# Designing a nanobody against a Colletotrichum DRBM domain-containing protein

Target, DRBM domain-containing protein from Colletotrichum: MSASSYNSQAGTWQERLKDACREANIHPPVFQIVSDRRGGRTAWSSRVTVHGRTLSARFWYDGKNINNAKEDAAEMALNYLTGSNPSWSGSYKST

Starting nanobody, numbered sequentially: QVQLQESGGGLVQAGGSLRLSCAKSGRFSFKLVIGWFRQAPGKEREFVAAIEWDSGSTNYADSVKGRFTILRDKGMNTAYLQMNSLEPEDTAVYYCAAGIFLDSDQSDYSFWGQGTQVTVSS

Structure prediction before any mutation:
């Protein structure tokens, strides 16, 4: 019996990307955590590599929100690979 | 999962034409590219042509430019390879493949048909 219905229906971007990769018969996504120090603060982001292509999260996060960085990267990868957002609309490296 | 079935191969004289079909079925969540590859006896499989399903953008190997045309018919769920001005060097097993990137690298294609033989006699 499931402990919580909201957990059983959670469609995280990471899980959706992993499932789409399995359906497409390609290796699971590989995440890389990156950091940047600005003004004495450390900000965190993520990249994800899918089938030889690397997609970056849009935003930088504080250290307690690194999973949100991975969710951001997974969302960008899924949108790129499904054609929903086939190109970056903003500067992903400026932040 | 995507499934691919080629048809239309056969024997044709040099200078002739042949049209291959690649029927697709099944699910594909990502953007779709259909490619054609060929393998002659004793040679490595080589890229021929590819088409991005939604946009219709294409990519051709230099050896077939001007002679071969890749097409798709979304309503029929079928891609085609129209081969004109065939030469004996075009003799090969032709494979239909599916992937997510419009490129010539066969490692970027995850689904493959069984192949159809094309033989061009002199």

Every structure and binding effect described here is computed, not measured.

## Ser29Asp/Ser107Glu/Phe111Leu

Problem: In the binder, Ser29 (CDR1) hydrogen-bonds to target Glu23, Ser107 (CDR3) grazes target His51, and Phe111 (CDR3) rests on target Ala24 and Asn25. How do these changes alter the interaction?

Solution: The predicted interaction is greatly diminished, with no reliable pose, so the starting design remains the incumbent. Asp29 may repel the similarly charged target Glu23.

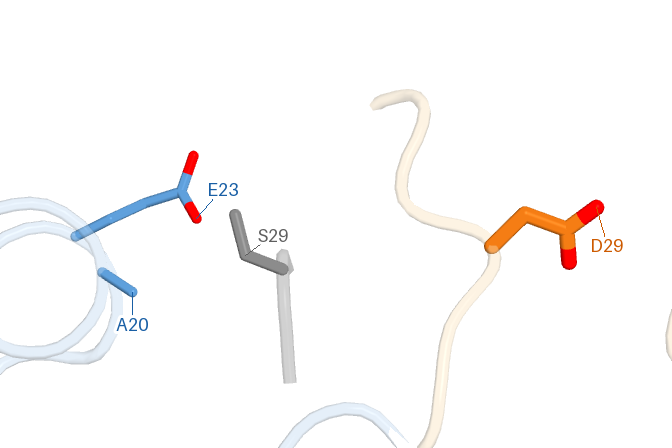
Ser29Asp overlaid on the incumbent's pose near target Ala20 and Glu23, with the old side chain gray, the new orange and target residues blue. In every panel, a dashed line is a polar contact in that particular model; the description keeps to bonds found in a majority of the models.

## Lys31Arg/Phe101Pro/Ser107Asp

Problem: Lys31 (CDR1) bonds backbone to backbone with target Leu81, Phe101 (CDR3) lies against target His51, Arg53 and Leu81, and Ser107 brushes that histidine. Would you keep this candidate?

Solution: Drop it; predicted binding suffers, and the pose is uncertain. Losing the Phe101 ring plausibly removes useful packing.

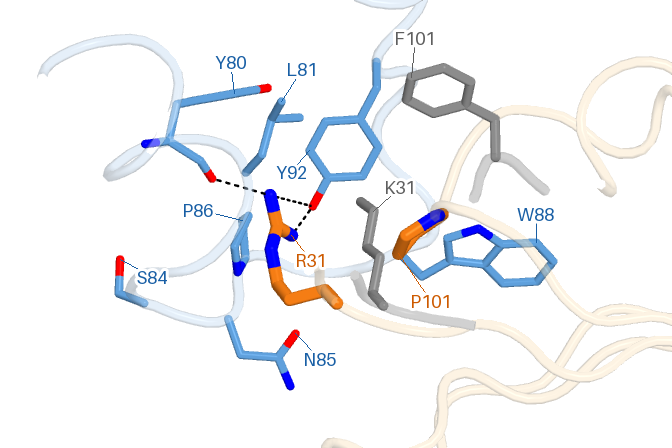
Lys31Arg/Phe101Pro with target residues including Tyr80, Leu81 and Trp88.

## Arg27Ser/Phe30Leu/Lys31Arg

Problem: In CDR1, Arg27 forms a salt bridge with target Glu23, Phe30 covers target Ala20, Cys21, Ala24, Leu81 and Thr82, and Lys31 bonds to target Leu81. What happens to the bound state?

Solution: The modelled bound state is stabilised, and this candidate becomes the incumbent. Ser27 gives up the salt bridge, Leu30 meets target Ala20, Glu23, Ala24 and Leu81, and Arg31 keeps the backbone bond while packing against target Tyr80 and Leu81. Leucine may fit these helices better, or arginine's extra contact may help.

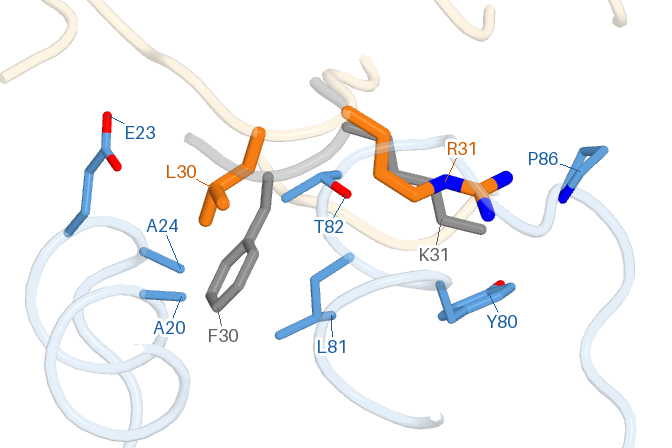
Phe30Leu/Lys31Arg with target residues including Ala20, Ala24, Tyr80 and Leu81.

## Phe101Asp/Ser110Tyr

Problem: Phe101 now contacts target His51, Arg53 and Tyr80, while Ser110 (CDR3) hydrogen-bonds to the target backbone at Ala24 and Asn25. Would this candidate outcompete the incumbent?

Solution: No, it is expected to lose heavily, and no dependable pose emerges. Aspartate offers little packing surface, and tyrosine is probably too long to reproduce serine's bonds.

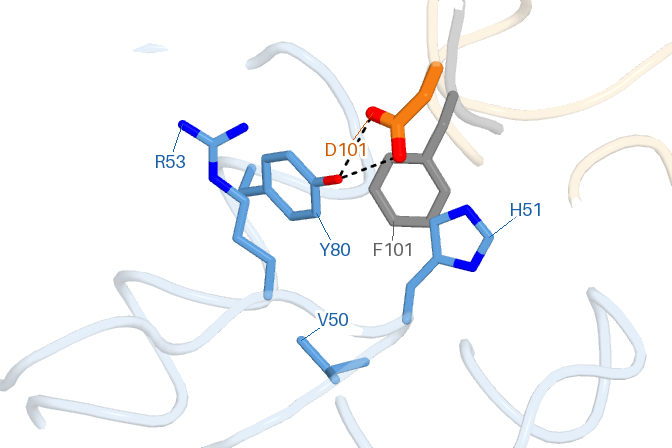
Phe101Asp with target Val50, His51, Arg53 and Tyr80.

## Ser29Asn/Asp103Lys/Phe111Met

Problem: Ser29 bonds to target Glu23, Asp103 (CDR3) forms a salt bridge with target Arg53, and Phe111 covers target Ala24 and Asn25. How does the interaction respond?

Solution: The computed interaction is sharply diminished. Asn29 loses the hydrogen bonds, Lys103 loses the salt bridge, and Met111 retains only target Ala24. Placing lysine near target Arg53 likely adds repulsion to these losses.

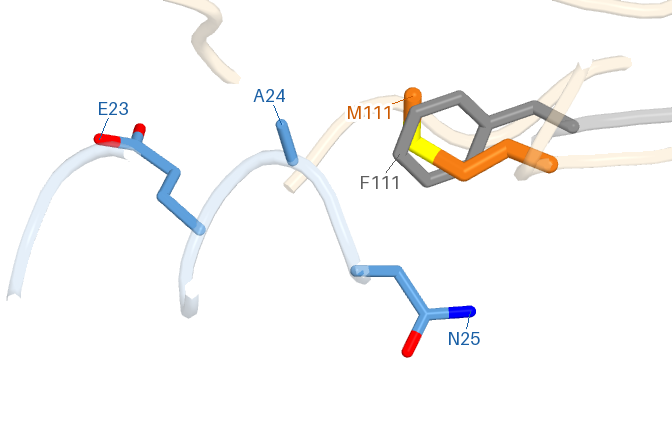
Phe111Met with target Glu23, Ala24 and Asn25.

## Phe28Arg/Leu30Tyr/Arg31Trp

Problem: Phe28 (CDR1) rests on target Glu23 and Ala24, Leu30 touches both plus target Ala20 and Leu81, and Arg31 lies along target Tyr80 and Leu81. Keep or drop?

Solution: Drop it; predicted binding suffers badly, leaving no trustworthy pose. Two bulky aromatics may crowd CDR1 against the target's helices.

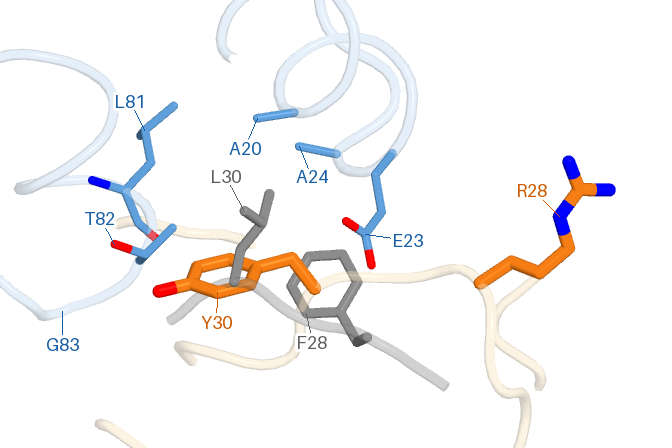
Phe28Arg/Leu30Tyr overlaid on the incumbent's pose near target Ala20, Glu23, Ala24 and Leu81.

## Phe101Pro/Ser110Gly

Problem: Phe101 sits against target His51, Arg53 and Tyr80, and Ser110 bonds to target Ala24 and Asn25. How would you characterise the impact on the bound state?

Solution: The modelled bound state is destabilised, and the pose shifts. Pro101 and Gly110 bond through their backbones to target Tyr80 and Asn25 respectively, while Asp103 loses its salt bridge. The missing ring and hydroxyl probably help position CDR3.

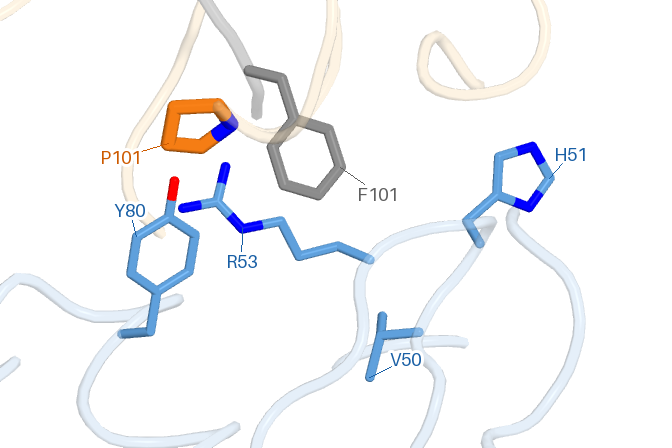
Phe101Pro with target Val50, His51, Arg53 and Tyr80.

## Asp103Arg/Ser110Gly/Phe111Tyr

Problem: Asp103 pairs with target Arg53, while Ser110 and Phe111 share target Ala24 and Asn25. Would this candidate beat the incumbent?

Solution: No, it is predicted to lose by a wide margin, without a settled pose. Arg103 may repel target Arg53, while glycine cannot supply serine's side-chain bonds.

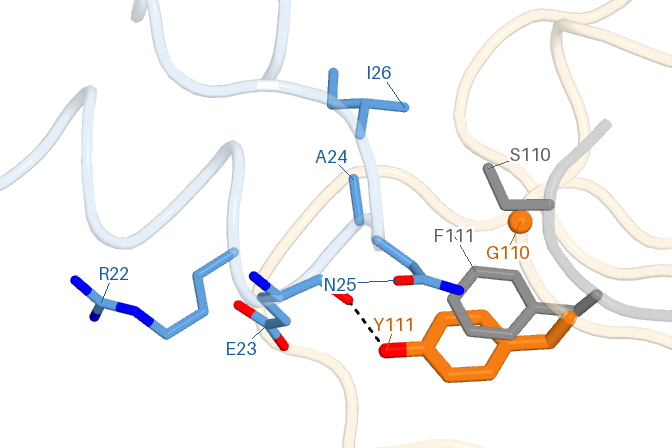
Ser110Gly/Phe111Tyr with target residues Arg22 through Ile26.

## Asp105Phe/Ser110Asn

Problem: Asp105 (CDR3) has no lasting target contact, whereas Ser110 bonds to the target backbone at Ala24 and Asn25. How is the interaction altered?

Solution: The predicted interaction is diminished. Phe105 finds no steady partner, and Asn110 only skims target Ala24, Asn25, Ile26 and His51. The lost hydrogen bonds are a likely cause.

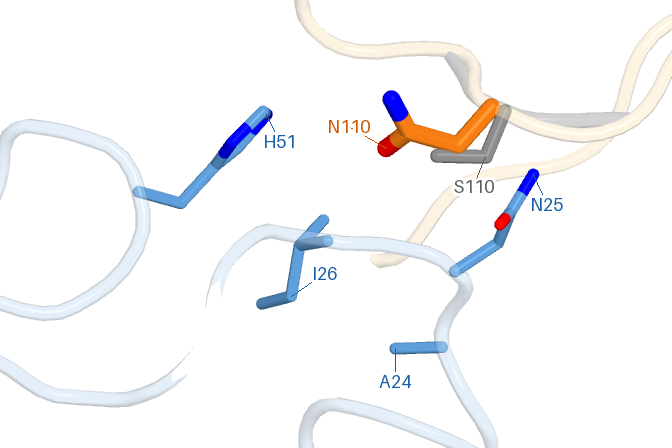
Ser110Asn with target Ala24, Asn25, Ile26 and His51.

## Ser29Asp/Arg31Pro/Asp108Ser

Problem: Ser29 bonds to target Glu23 and Arg31 to the backbone of target Leu81. Asp108 (CDR3) hydrogen-bonds to target His51 and pairs with target Arg53. Is this candidate worth keeping?

Solution: Drop it; computed binding suffers severely, and the pose is unresolved. Proline lacks a backbone NH and may distort CDR1, while both charge changes look unfavorable.

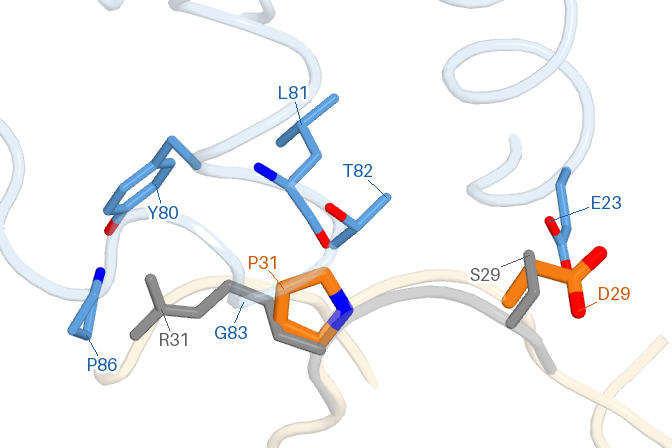
Ser29Asp/Arg31Pro overlaid on the incumbent's pose near target Glu23, Tyr80 and Leu81.

## Phe28Leu/Ser29Ala/Asp108Pro

Problem: Phe28 covers target Glu23 and Ala24, Ser29 bonds to that glutamate, and Asp108 engages target His51 and Arg53. How does the bound state fare?

Solution: It is predicted to be destabilised. Leu28 preserves the packing, Ala29 keeps only the backbone bond, and Pro108 merely brushes target His51. Losing the salt bridge may contribute.

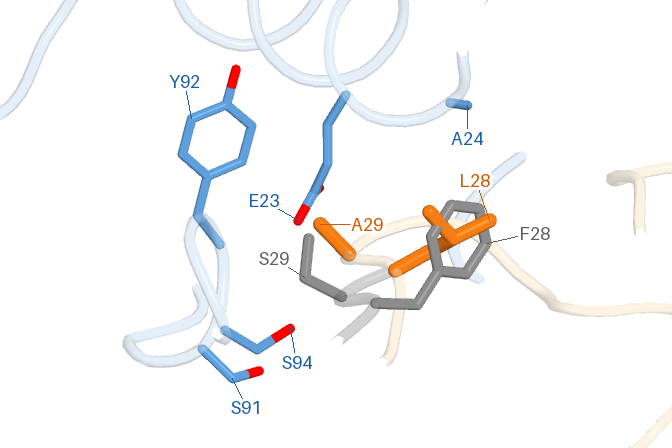
Phe28Leu/Ser29Ala near target Glu23 and Ala24, with the incumbent overlaid on the new pose.

## Phe28Met/Ser110Thr

Problem: Phe28 lies on target Glu23 and Ala24, and the Ser110 hydroxyl reaches the target backbone at Ala24 and Asn25. Would this candidate outcompete the incumbent?

Solution: Yes, it is predicted to, and it becomes the incumbent. Met28 keeps the same partners, Thr110 bonds to target Ala24 and Asn25, and Phe101 regains target Leu81, although Leu30 and Arg31 shed some packing. Threonine may help by keeping a hydroxyl on a more constrained side chain, but neither change is tested alone.

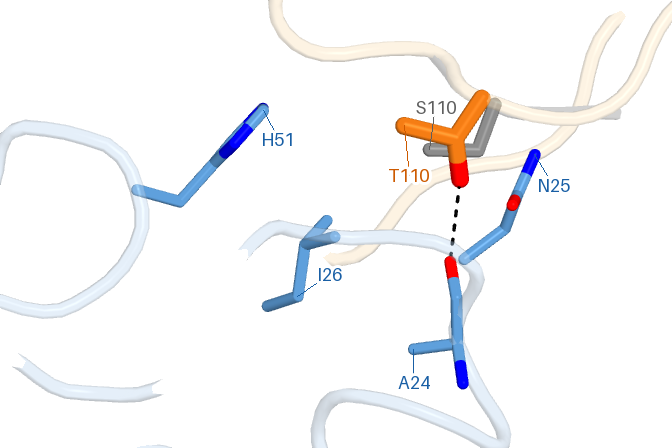
Ser110Thr with target Ala24, Asn25, Ile26 and His51.

## Arg31Tyr/Thr110His

Problem: Arg31 hydrogen-bonds to the target backbone at Tyr80 and Leu81, and Thr110 holds target Ala24 and Asn25. What do these changes do to the interaction?

Solution: The modelled interaction is greatly diminished, with no credible pose. The rings may be unable to reproduce the side-chain bonds of arginine and threonine.

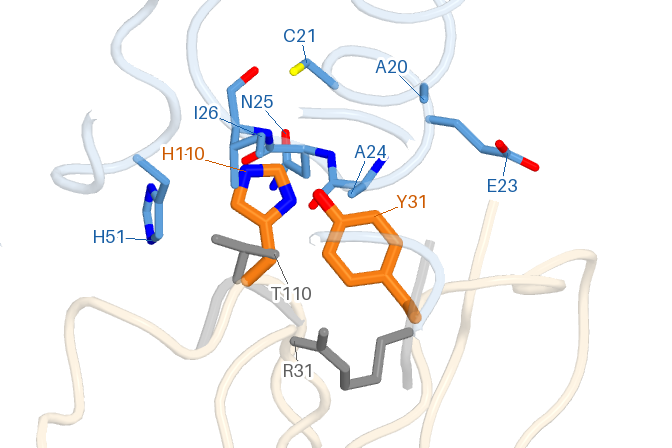
Arg31Tyr/Thr110His overlaid on the incumbent's pose near target Ala24, Asn25 and His51.

## Ser29Asp/Leu30Phe/Ser107Asp

Problem: Ser29 bonds to target Glu23, Leu30 nestles against target Ala20 and Leu81, and the Ser107 backbone bonds to target His51. Would you keep these changes?

Solution: Drop them; predicted binding suffers greatly, and no pose is reliable. Phe30 is compatible with the starting interface, so suspicion falls on the acids, especially Asp29 beside target Glu23.

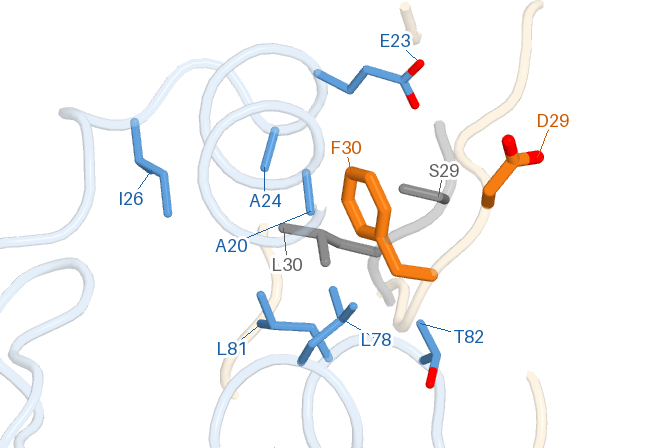
Ser29Asp/Leu30Phe with target residues including Ala20, Glu23 and Leu81.

## Ile100Tyr/Phe101Trp/Asp108Arg

Problem: Ile100 (CDR3) grazes target Ala24, Ile26 and Leu81. Phe101 and Asp108 both contact target His51 and Arg53, and Phe101 also reaches target Leu81. What is the impact on the bound state?

Solution: The computed bound state is strongly destabilised, its geometry uncertain. Larger rings may overfill the site, and Arg108 probably repels target Arg53.

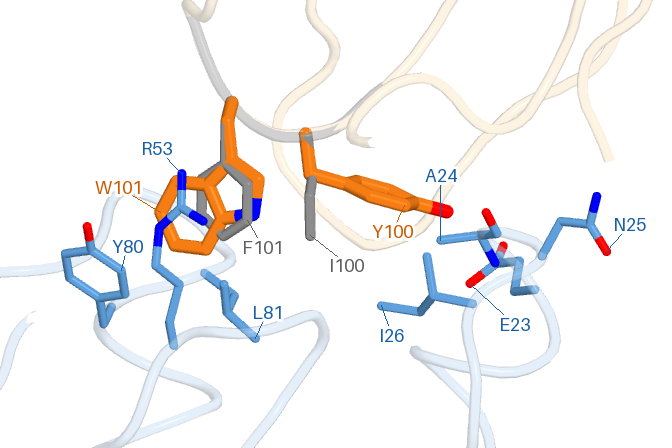
Ile100Tyr/Phe101Trp overlaid on the incumbent's pose near target Ala24, Ile26, Arg53 and Leu81.

## Ser29Ile/Leu102Phe/Thr110His

Problem: Ser29 bonds to target Glu23, Leu102 (CDR3) has no regular partner, and Thr110 bonds to target Ala24 and Asn25. How does the interaction change?

Solution: The predicted interaction is diminished. Ile29 keeps its backbone bond, and Phe102 gains target Pro86, Trp88 and Ser89. His110 contacts target Asn25, Ile26 and His51 but loses the bond to target Ala24, which may outweigh those gains.

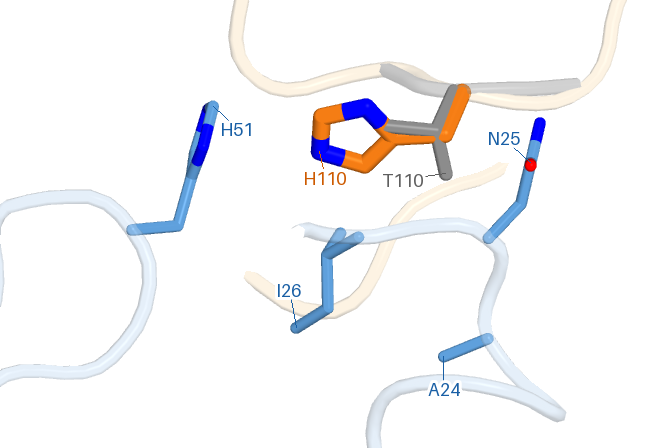
Thr110His near target Ala24, Asn25, Ile26 and His51, with the incumbent overlaid on the new pose.

## Arg31Ser/Phe101Met

Problem: Arg31 holds target Tyr80 and Leu81, and Phe101 spans target His51, Arg53 and Leu81. Keep this candidate or drop it?

Solution: Drop it; expected binding suffers heavily, with no convincing pose. Serine lacks arginine's reach, and flexible methionine may be a poor substitute for a flat ring.

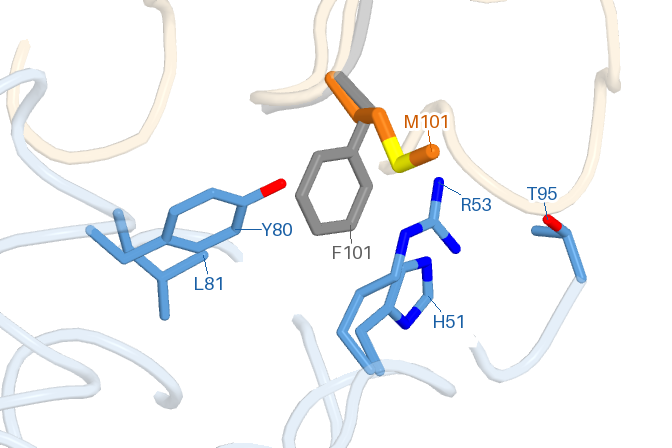
Phe101Met overlaid on the incumbent's pose near target His51, Arg53, Tyr80 and Leu81.

## Ser29Val/Gln106Pro/Ser107Leu

Problem: Ser29 bonds to target Glu23 through backbone and side chain, Gln106 (CDR3) makes no steady contact, and the Ser107 backbone bonds to target His51. Would this candidate displace the incumbent?

Solution: Yes, it is predicted to bind better, and its changes are kept. Val29 retains the backbone bond and adds packing against target Ala20. Pro106 stays clear of the target, and Leu107 only brushes target His51, which Ile100 now presses against. Added hydrophobic contact or a proline-stiffened loop could explain the gain.

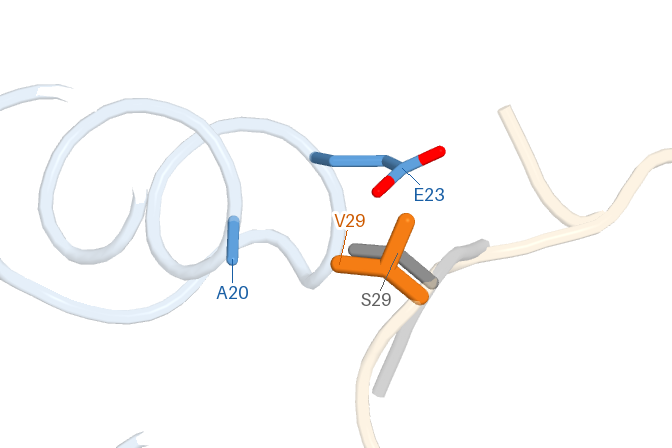
Ser29Val with target Ala20 and Glu23.

## What the predictions favor

The best design carries Arg27Ser/Phe28Met/Ser29Val/Phe30Leu/Lys31Arg/Gln106Pro/Ser107Leu/Ser110Thr. Its interface is confidently modelled, and it is predicted to bind far better than the start.

Final sequence: QVQLQESGGGLVQAGGSLRLSCAKSGSMVLRLVIGWFRQAPGKEREFVAAIEWDSGSTNYADSVKGRFTILRDKGMNTAYLQMNSLEPEDTAVYYCAAGIFLDSDPLDYTFWGQGTQVTVSS

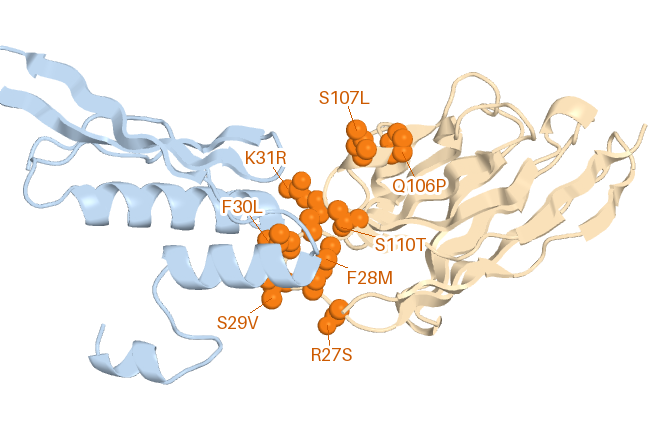
The final complex, target pale blue and binder pale orange, with side chains that differ from the start as orange spheres.

In CDR1, the predictions favor moderately sized hydrophobic residues, Met28, Val29 and Leu30, against target Ala20, Glu23, Ala24 and Leu81, with Arg31 bonding to the target backbone at Tyr80 and Leu81. In CDR3, they favor Ile100 and aromatic Phe101 beside target His51, plus a small hydroxyl side chain at 110 and phenylalanine at 111 against target Ala24 and Asn25.

They disfavor aspartate at binder position 29, aromatics at 31, replacing Phe101, and anything tried at 110 other than serine or threonine. Positive charges at 103 or 108, near target Arg53, also fare poorly, although salt bridges there are not among the final design's main contacts. Because every candidate combines changes, each preference remains an inference.